Student: The target is a response regulator receiver protein from Pirellulaceae, possibly just one domain of it: MKSTVLFLSGDLIFASRVRAACESADKTFSLAGRLPEELNEDVGWVIVDLSTRNGVVAELMPTVSRVCPEARVVAYGPHVQVARLKGAREAGVPTVLTRGQFDAGLSSMFAD

The starting binder is a nanobody, numbered sequentially along its chain: QVQLQESGGGLVQPGGSLRLSCAASGSTISNRHVGWYRQVPGKERELVATILADGGTMFADSARGRFTISRGNAKNTVYLQMNNLKPEDTAVYYCWSLPPYSYGDETWGQGTQVTVSS

Predicted structure:
């Protein structure tokens, strides 16, 4: 069973690029507005686009701990949205990137 | 395979309202993510609003409090209700759709012109 990359974003154009990266790494791509409290798939990554889904950040890590504790969690946002980047770090997200850093690493991000 | 057709654009006075429609054919739209984007000549398309397959919605800051997005699944259509329109809302509006799974069509509509002018 392929591991799933759960992408929490409202930006569908960029979501298409993330989907292509998942396909290249033989990972399942899933796009949602939030991390649900019940999962029926193996979620290996949770990625939050802070520019469109900053509001999910407060509950993100508690929910991950309950439903997919082994998942790698990444948040990214525009460099200029300093408060959102800081807020994600304070919420305990292990990896917080600028949009440029995320984009630069995207082609190899989901490699095993 | 899925085709999108935008409609409902036109000329409107500042403060007016329009409802844009994104009608789908060739597949159902109810399980797809759908976004509205707009483009002013010489600029990149910018996100206006999104409705995800799970029902989640998102709005650009310029649209918050003025626009709403909804589904009319019986008509295989997604709507953008635009209220209190301003001249800076003038653009070609496009809908975009992405399937909920790893495979499948992603597609744009042809666009509908919205012009807000006195």
């Amino acid at each position: 069973m392929k591991s799933t990359v759960l992408f929490l974003s409202g930006d569908l154009i960029f979501a298409s690029r993330v989907r292509a990266a998942c396909e290249s790494a033989d990972k399942t791509f899933s796009l949602a507005g939030r991390l649900p409290e019940e999962l029926n798939e193996d979620v290996g990554w949770v990625i939050v686009d802070l520019s469109t889904r900053n509001g999910v950040v407060a509950e993100l890590m508690p929910t991950v701990s309950r439903v997919c504790p082994e998942a790698r969690v990444v948040a990214y946002g525009p460099h200029v949205q300093v408060a959102r980047l800081k807020g994600a770090r304070e919420a305990g997200v292990p990896t917080v990137l600028t949009r440029g850093q995320f984009d630069a690493g995207l082609s190899s991000m989901f490699a095993d | 395979q899925v085709q999108l057709q935008e409609s409902g654009g036109g000329l409107v006075q500042p403060g007016g309202s329009l409802r844009l429609s994104c009608a789908a054919s060739g597949s159902t739209i109810s399980n797809r993510h759908v976004g509205w984007y707009r483009q002013v000549p010489g600029k990149e398309r910018e996100l206006v609003a999104t409705i995800l397959a799970d029902g989640g919605t998102m709005f650009a800051d310029s649209a918050r409090g003025r626009f709403t997005i909804s589904r009319g699944n019986a008509k295989n259509t997604v709507y953008l209700q635009m209220n209190n329109l301003k001249p800076e809302d003038t653009a070609v509006y496009y809908c975009w759709s992405l399937p909920p799974y790893s495979y499948g069509d992603e597609t744009w509509g042809q666009g509908t012109q919205v012009t807000v002018s006195s």

What is the site like?

Tutor: All structures and binding effects here are computed predictions, not experimental measurements. The target offers hydrophobic L12 and I13 in a helix and L31 on a strand, with arginines R19, R34 and R53 around them. The binder's H33, T50 and W96 meet L12, its framework Y37 and W108 cover I13, and its E106 pairs with R19.

Student: What does the candidate G56E/W96L do?

Tutor: The modelled interaction gets much stronger. In CDR2, glycine had no steady contact, whereas E56 lies against the target's G33 and forms a salt bridge with R53. In CDR3, W96 met L12, and the smaller leucine reaches both L12 and I13. Either swap could be responsible, and both enter the parent sequence.

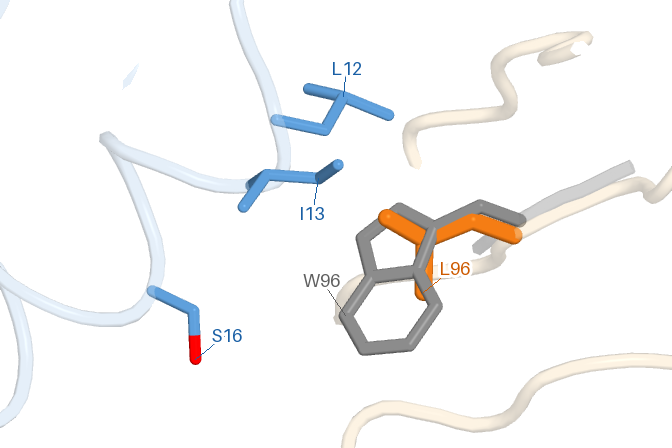
W96L beside target L12, I13 and S16, with the old side chain gray, the new one orange and target residues blue. Only one of the repeated predictions is pictured each time, with dashes for its possible hydrogen bonds; the description keeps to bonds found in a majority of the models.

Student: And M58A on that parent?

Tutor: It is predicted to be beneficial, and is kept. This CDR2 methionine lay across the target's S9, G10 and R53, while alanine rests on T52. The backbone of the binder's T57 gains a hydrogen bond to R53, so a shorter side chain may let the loop settle closer.

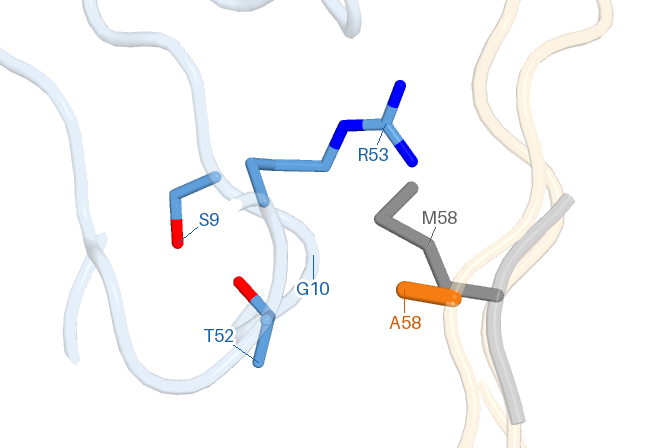
M58A with target S9, G10, T52 and R53.

Student: How does D54Y/S102L fare?

Tutor: The modelled interaction gets much weaker. In CDR3, leucine turns glancing contacts into packing against the target's R19, T28 and F29. But in CDR2, D54 had a hydrogen bond to the target's G33 backbone and a salt bridge with R34, and tyrosine only grazes L31. The parent stands.

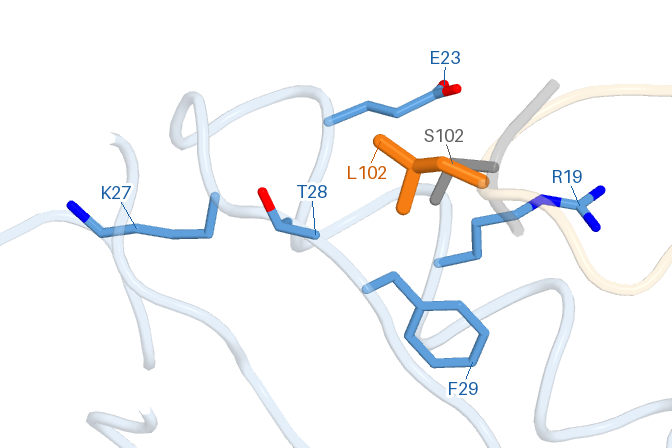
S102L with target R19, T28 and F29.

Student: What about L52A/G104A?

Tutor: That pair is predicted to be strongly deleterious. The binder's L52, in CDR2, covered the target's L31, which alanine no longer reaches, and E56 loses its bridge to R53. Position 104, in CDR3, skims R19 either way. I suspect the lost hydrophobic contact, though neither swap is isolated.

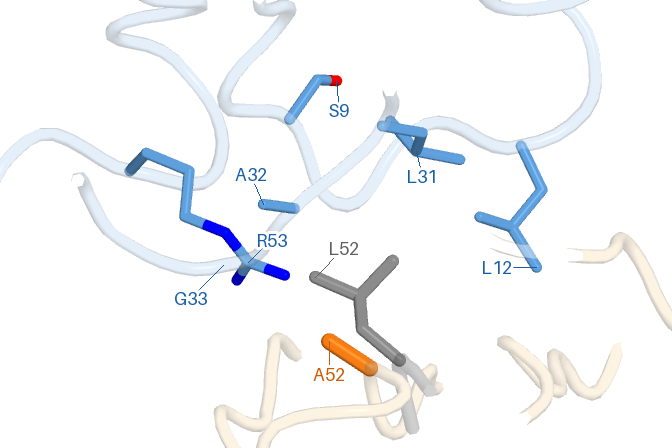
L52A with target L31, G33 and R53.

Student: What happens with D54Y alone?

Tutor: Binding is predicted to be much weaker. The bonds to the target's G33 and R34 again give way to a faint touch on L31, and E56 loses its bridge to R53. So this swap does heavy damage without S102L, probably because a neutral ring cannot replace a small carboxylate beside an arginine.

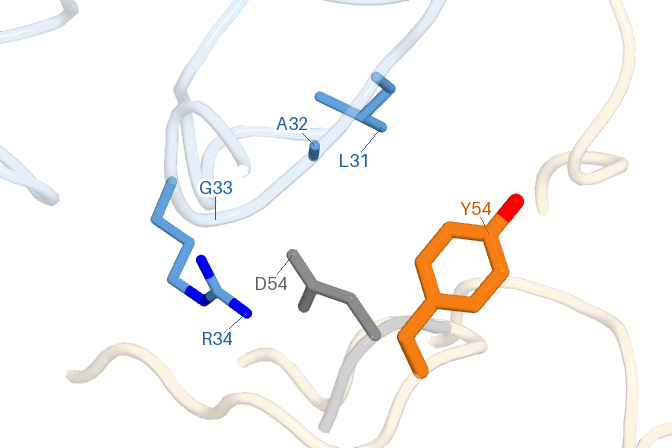
D54Y with target L31, G33 and R34.

Student: And D54S/E106Y?

Tutor: The modelled interaction weakens greatly, and the binder shifts on the target. Serine holds none of D54's contacts. In CDR3, E106 had a hydrogen bond to the target's S16 and a salt bridge with R19, while tyrosine merely leans on S16. Both swaps remove an acid facing an arginine, so either may matter.

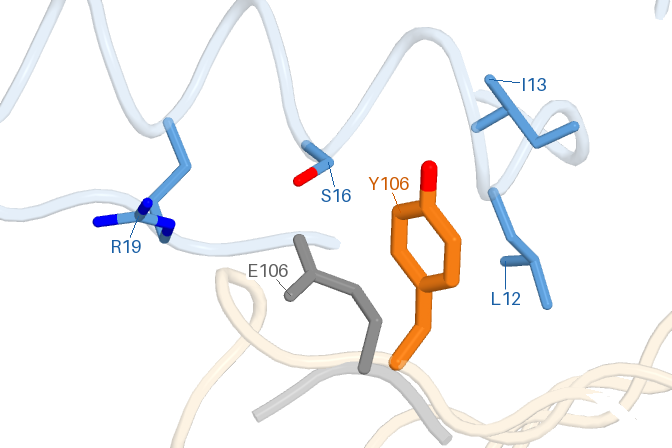
E106Y with target S16 and R19.

Student: What does H33Y do in CDR1?

Tutor: It is predicted to be highly deleterious. Both rings sit against the target's L12 and L31 and hydrogen-bond to the L31 backbone. The binder's L98 loses its contact with L12, but the contacts hardly explain so large a drop.

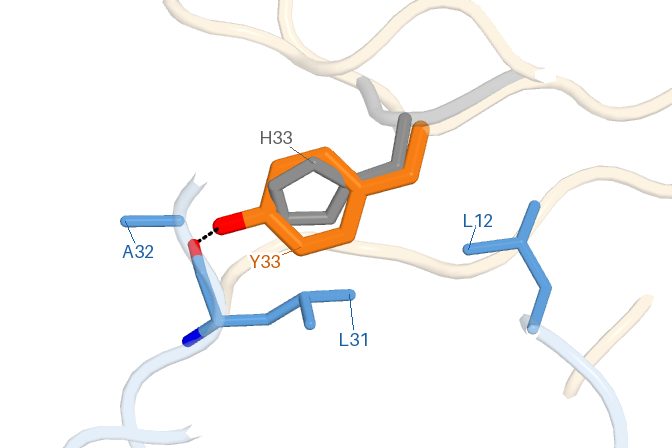
H33Y with target L12, L31 and A32.

Student: How about P99Y/E106D in CDR3?

Tutor: The modelled interaction gets weaker. Position 99 has no lasting contact either way, and aspartate keeps the glutamate's bonds to the target's S16 and R19. The binder's P100 and Y101 gain contacts while its L52 leaves the target's L31, so the loops may be rearranging at a net cost.

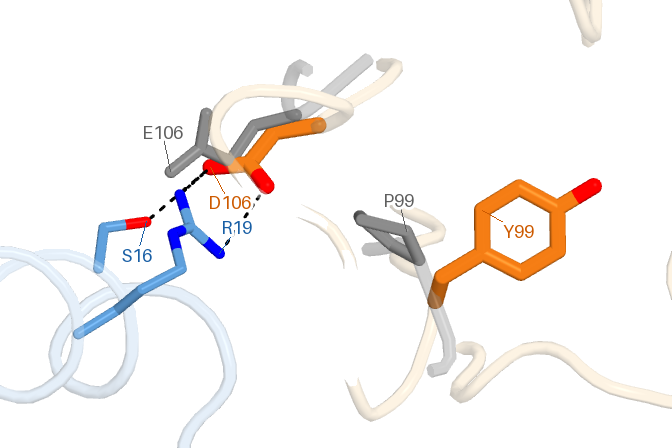
P99Y/E106D with target S16 and R19.

Student: And R32Y/L98I?

Tutor: This candidate is predicted to be beneficial and becomes the parent sequence. Position 32, in CDR1, makes no steady contact before or after, and in CDR3 isoleucine touches the target's L12 less than leucine did. The binder's framework D61 gains a hydrogen bond to the target's Q81, but the swapped residues' own contacts don't account for the gain.

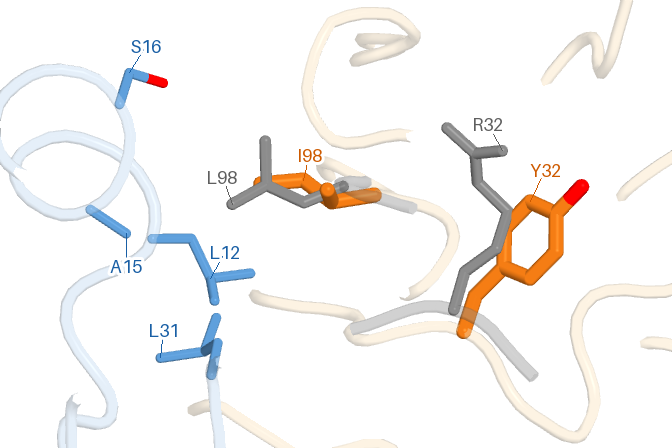
R32Y/L98I with target L12, A15, S16 and L31.

Student: What comes of D54W/G104A?

Tutor: A much weaker modelled interaction. In this parent, D54 hydrogen-bonds to the backbone of the target's G33 and R34, whereas tryptophan only brushes L31 and A32. E56 also loses its bridge to R53, and position 104 still just skims R19. This resembles D54Y, although G104A may contribute.

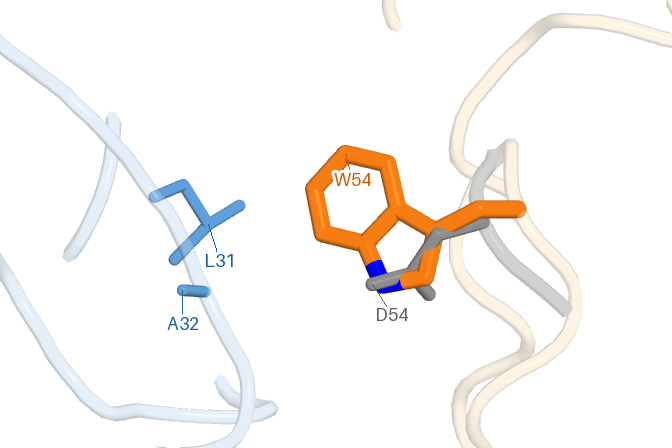
D54W with target L31 and A32, the old binder laid onto the new pose.

Student: What about L96T/G104K?

Tutor: The pair is predicted to be neutral, and the parent stays. Threonine has less contact with the target's L12 than leucine had, and lysine loses the faint touch on R19. Meanwhile the binder's Y37 bonds to the target's D11, and its D54 gains a salt bridge with R34, which may compensate.

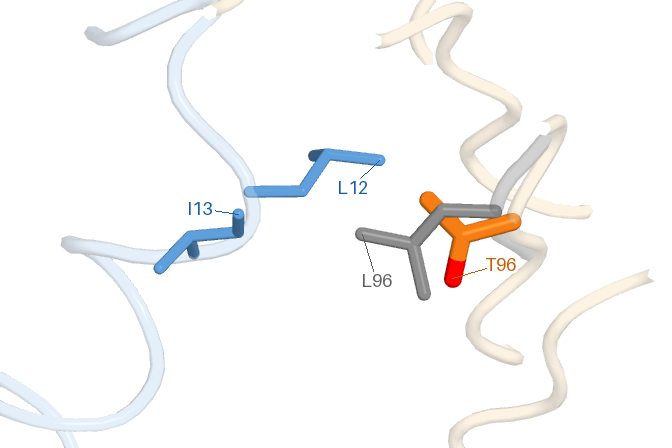
L96T with target L12 and I13.

Student: And E56G/L96W, restoring the starting residues there?

Tutor: It is predicted to be severely deleterious, and no reliable binding pose emerges. In the parent, E56 bridges the target's R34 and R53, and L96 rests on L12. Glycine cannot make those bridges, but without a trustworthy structure I can't apportion the loss.

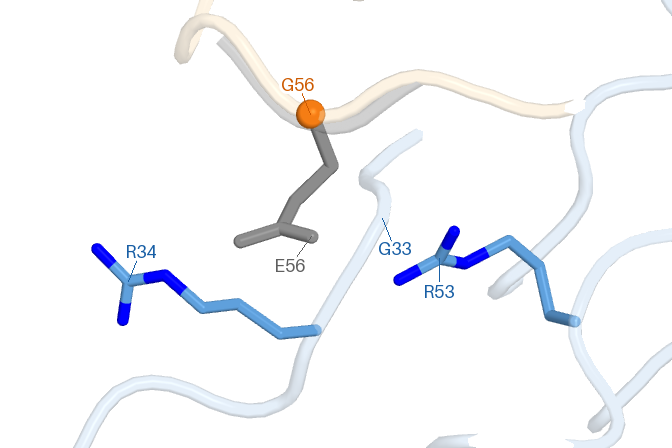
E56G with target G33, R34 and R53, the variant laid onto the earlier design's pose.

Student: How does L52F/E56H turn out?

Tutor: The modelled interaction gets far weaker. Phenylalanine leaves the target's L31 and spreads over S9, G10, A32, G33 and R53. Histidine hydrogen-bonds to R34 but makes neither salt bridge, and the binder's D54 loses its hold on the target's backbone. The wider contact apparently cannot replace those polar bonds.

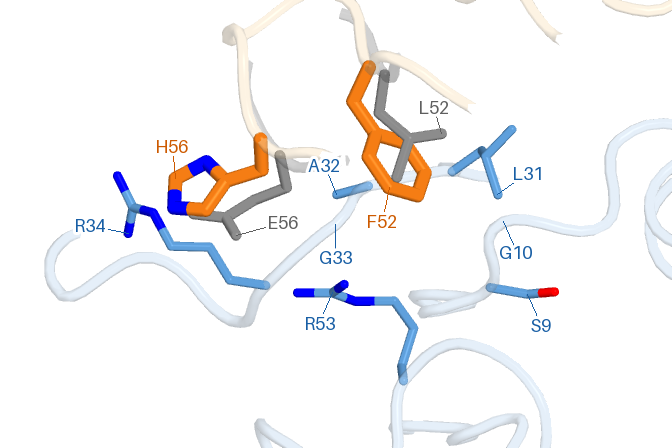
L52F/E56H with target L31, G33, R34 and R53.

Student: And V34Q/A58V?

Tutor: Predicted binding is weaker. The binder's position 34, in CDR1, only grazes the target's L12 with either residue. Valine at 58 keeps T52 and adds G10 and R53, yet the binder's D61 loses its bond to Q81. Extra bulk may nudge CDR2, though the glutamine could also be responsible.

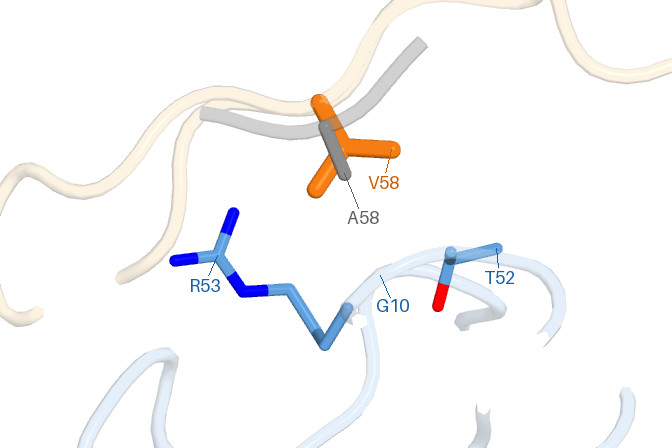
A58V with target G10, T52 and R53.

Student: What does A58P/L96P do?

Tutor: It is predicted to be strongly deleterious. P58 trades the target's T52 for G10 and R53, the binder's T57 loses its backbone bond to R53, and P96 scarcely reaches L12. Proline restricts the backbone and has no amide hydrogen, so either swap might distort the binding surface.

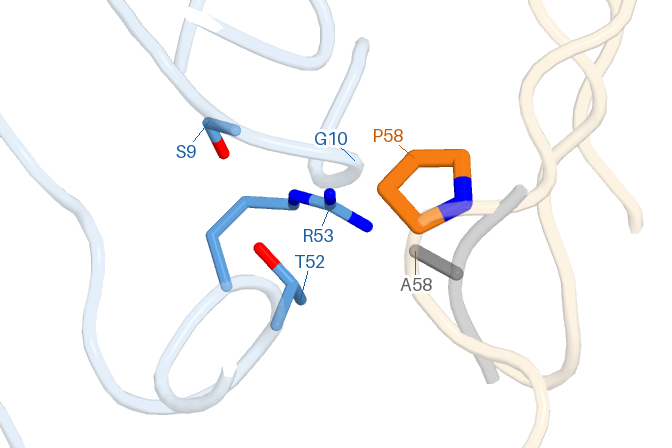
A58P with target G10, T52 and R53.

Student: And E56G/A58M?

Tutor: The modelled interaction becomes much weaker. Glycine gives up the salt bridges to the target's R34 and R53. Methionine returns to S9, G10 and R53, and T57 loses the backbone bond that came with alanine. The binder's D54 also lets go of the R34 backbone, suggesting that these CDR2 contacts support each other.

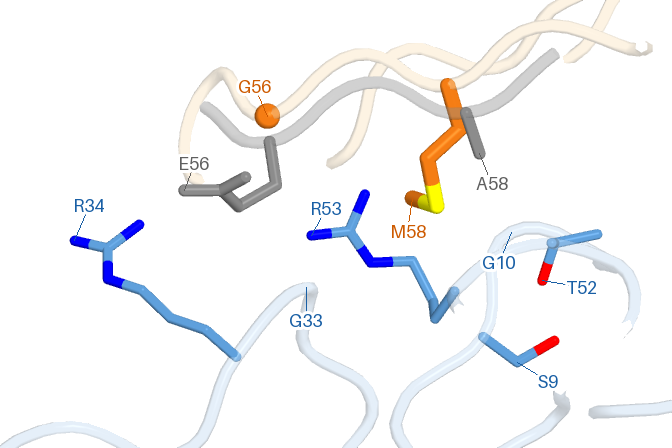
E56G/A58M with target S9, G10, R34 and R53.

Student: What about A58R?

Tutor: The swap is predicted to be very deleterious, with no dependable pose. Alanine sat against the target's T52. A long, positive side chain there could crowd the loop and repel the target's R53, but that is inference from the parent's structure.

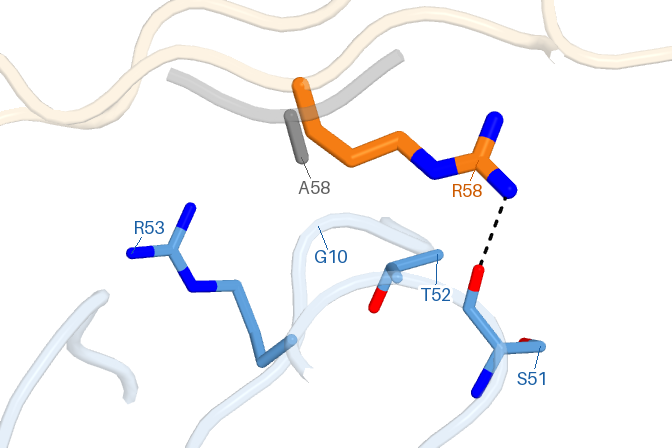
A58R with target G10, T52 and R53.

Student: And G35P/L96K?

Tutor: The modelled interaction gets far weaker, and the binder cannot be placed with confidence. In the parent, CDR1's G35 grazes the target's L12 and L96 lies against it. Proline may strain the fold, and lysine would bring a charge to a hydrophobic patch.

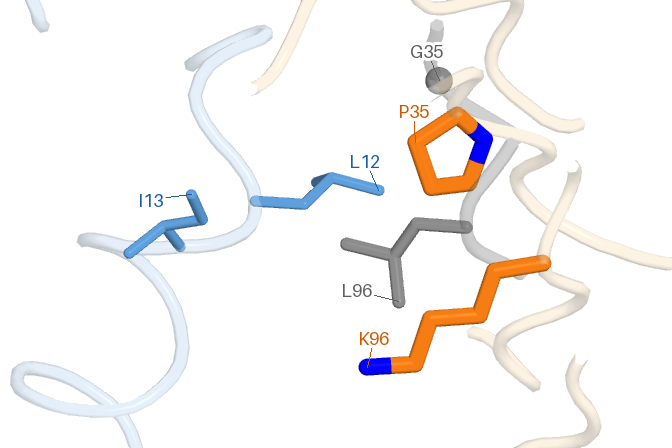
G35P/L96K with target L12 and I13.

Student: Which design comes out best overall?

Tutor: The one carrying R32Y/G56E/M58A/W96L/L98I, with a confidently modelled interface and much stronger predicted binding than the start: QVQLQESGGGLVQPGGSLRLSCAASGSTISNYHVGWYRQVPGKERELVATILADGETAFADSARGRFTISRGNAKNTVYLQMNNLKPEDTAVYYCLSIPPYSYGDETWGQGTQVTVSS

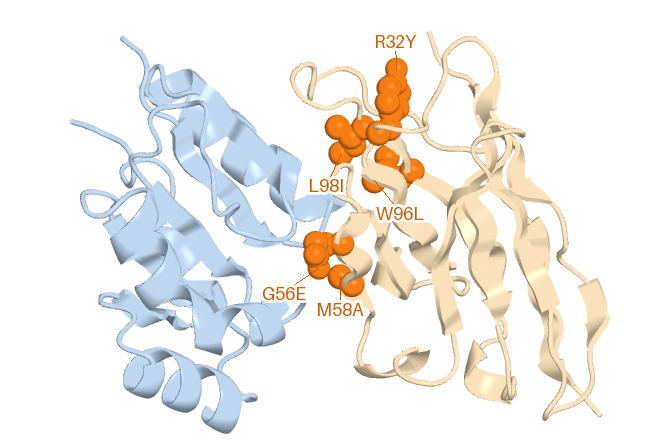
The final complex, with the target pale blue, the binder pale orange and side chains that differ from the start as orange spheres.

Student: So what does this target want from a binder?

Tutor: The predictions favor hydrophobic cover for its L12, I13 and L31, with acids facing its arginines. The binder's H33, Y37, T50, L52, L96, Y103 and W108 supply the cover. Histidine is preferred to tyrosine at 33, and leucine appears to suit 52. Position 96 seems to want moderate size, since threonine is tolerated alongside G104K, while tryptophan, proline and lysine appear only in poorer designs.

In CDR2, they favor aspartate at 54 for the target's G33 and R34 backbone, glutamate at 56 for R34 and R53, and a small alanine at 58 against T52. At the edges, the binder's E106 bonds to S16 and its D61 to Q81 and R84, though these roles are never tested singly.

They argue against aromatic rings at 54, bulk or positive charge at 58, and probably prolines near L12. Above all, they disfavor giving up the CDR2 acids, even when the replacement design gains packing elsewhere.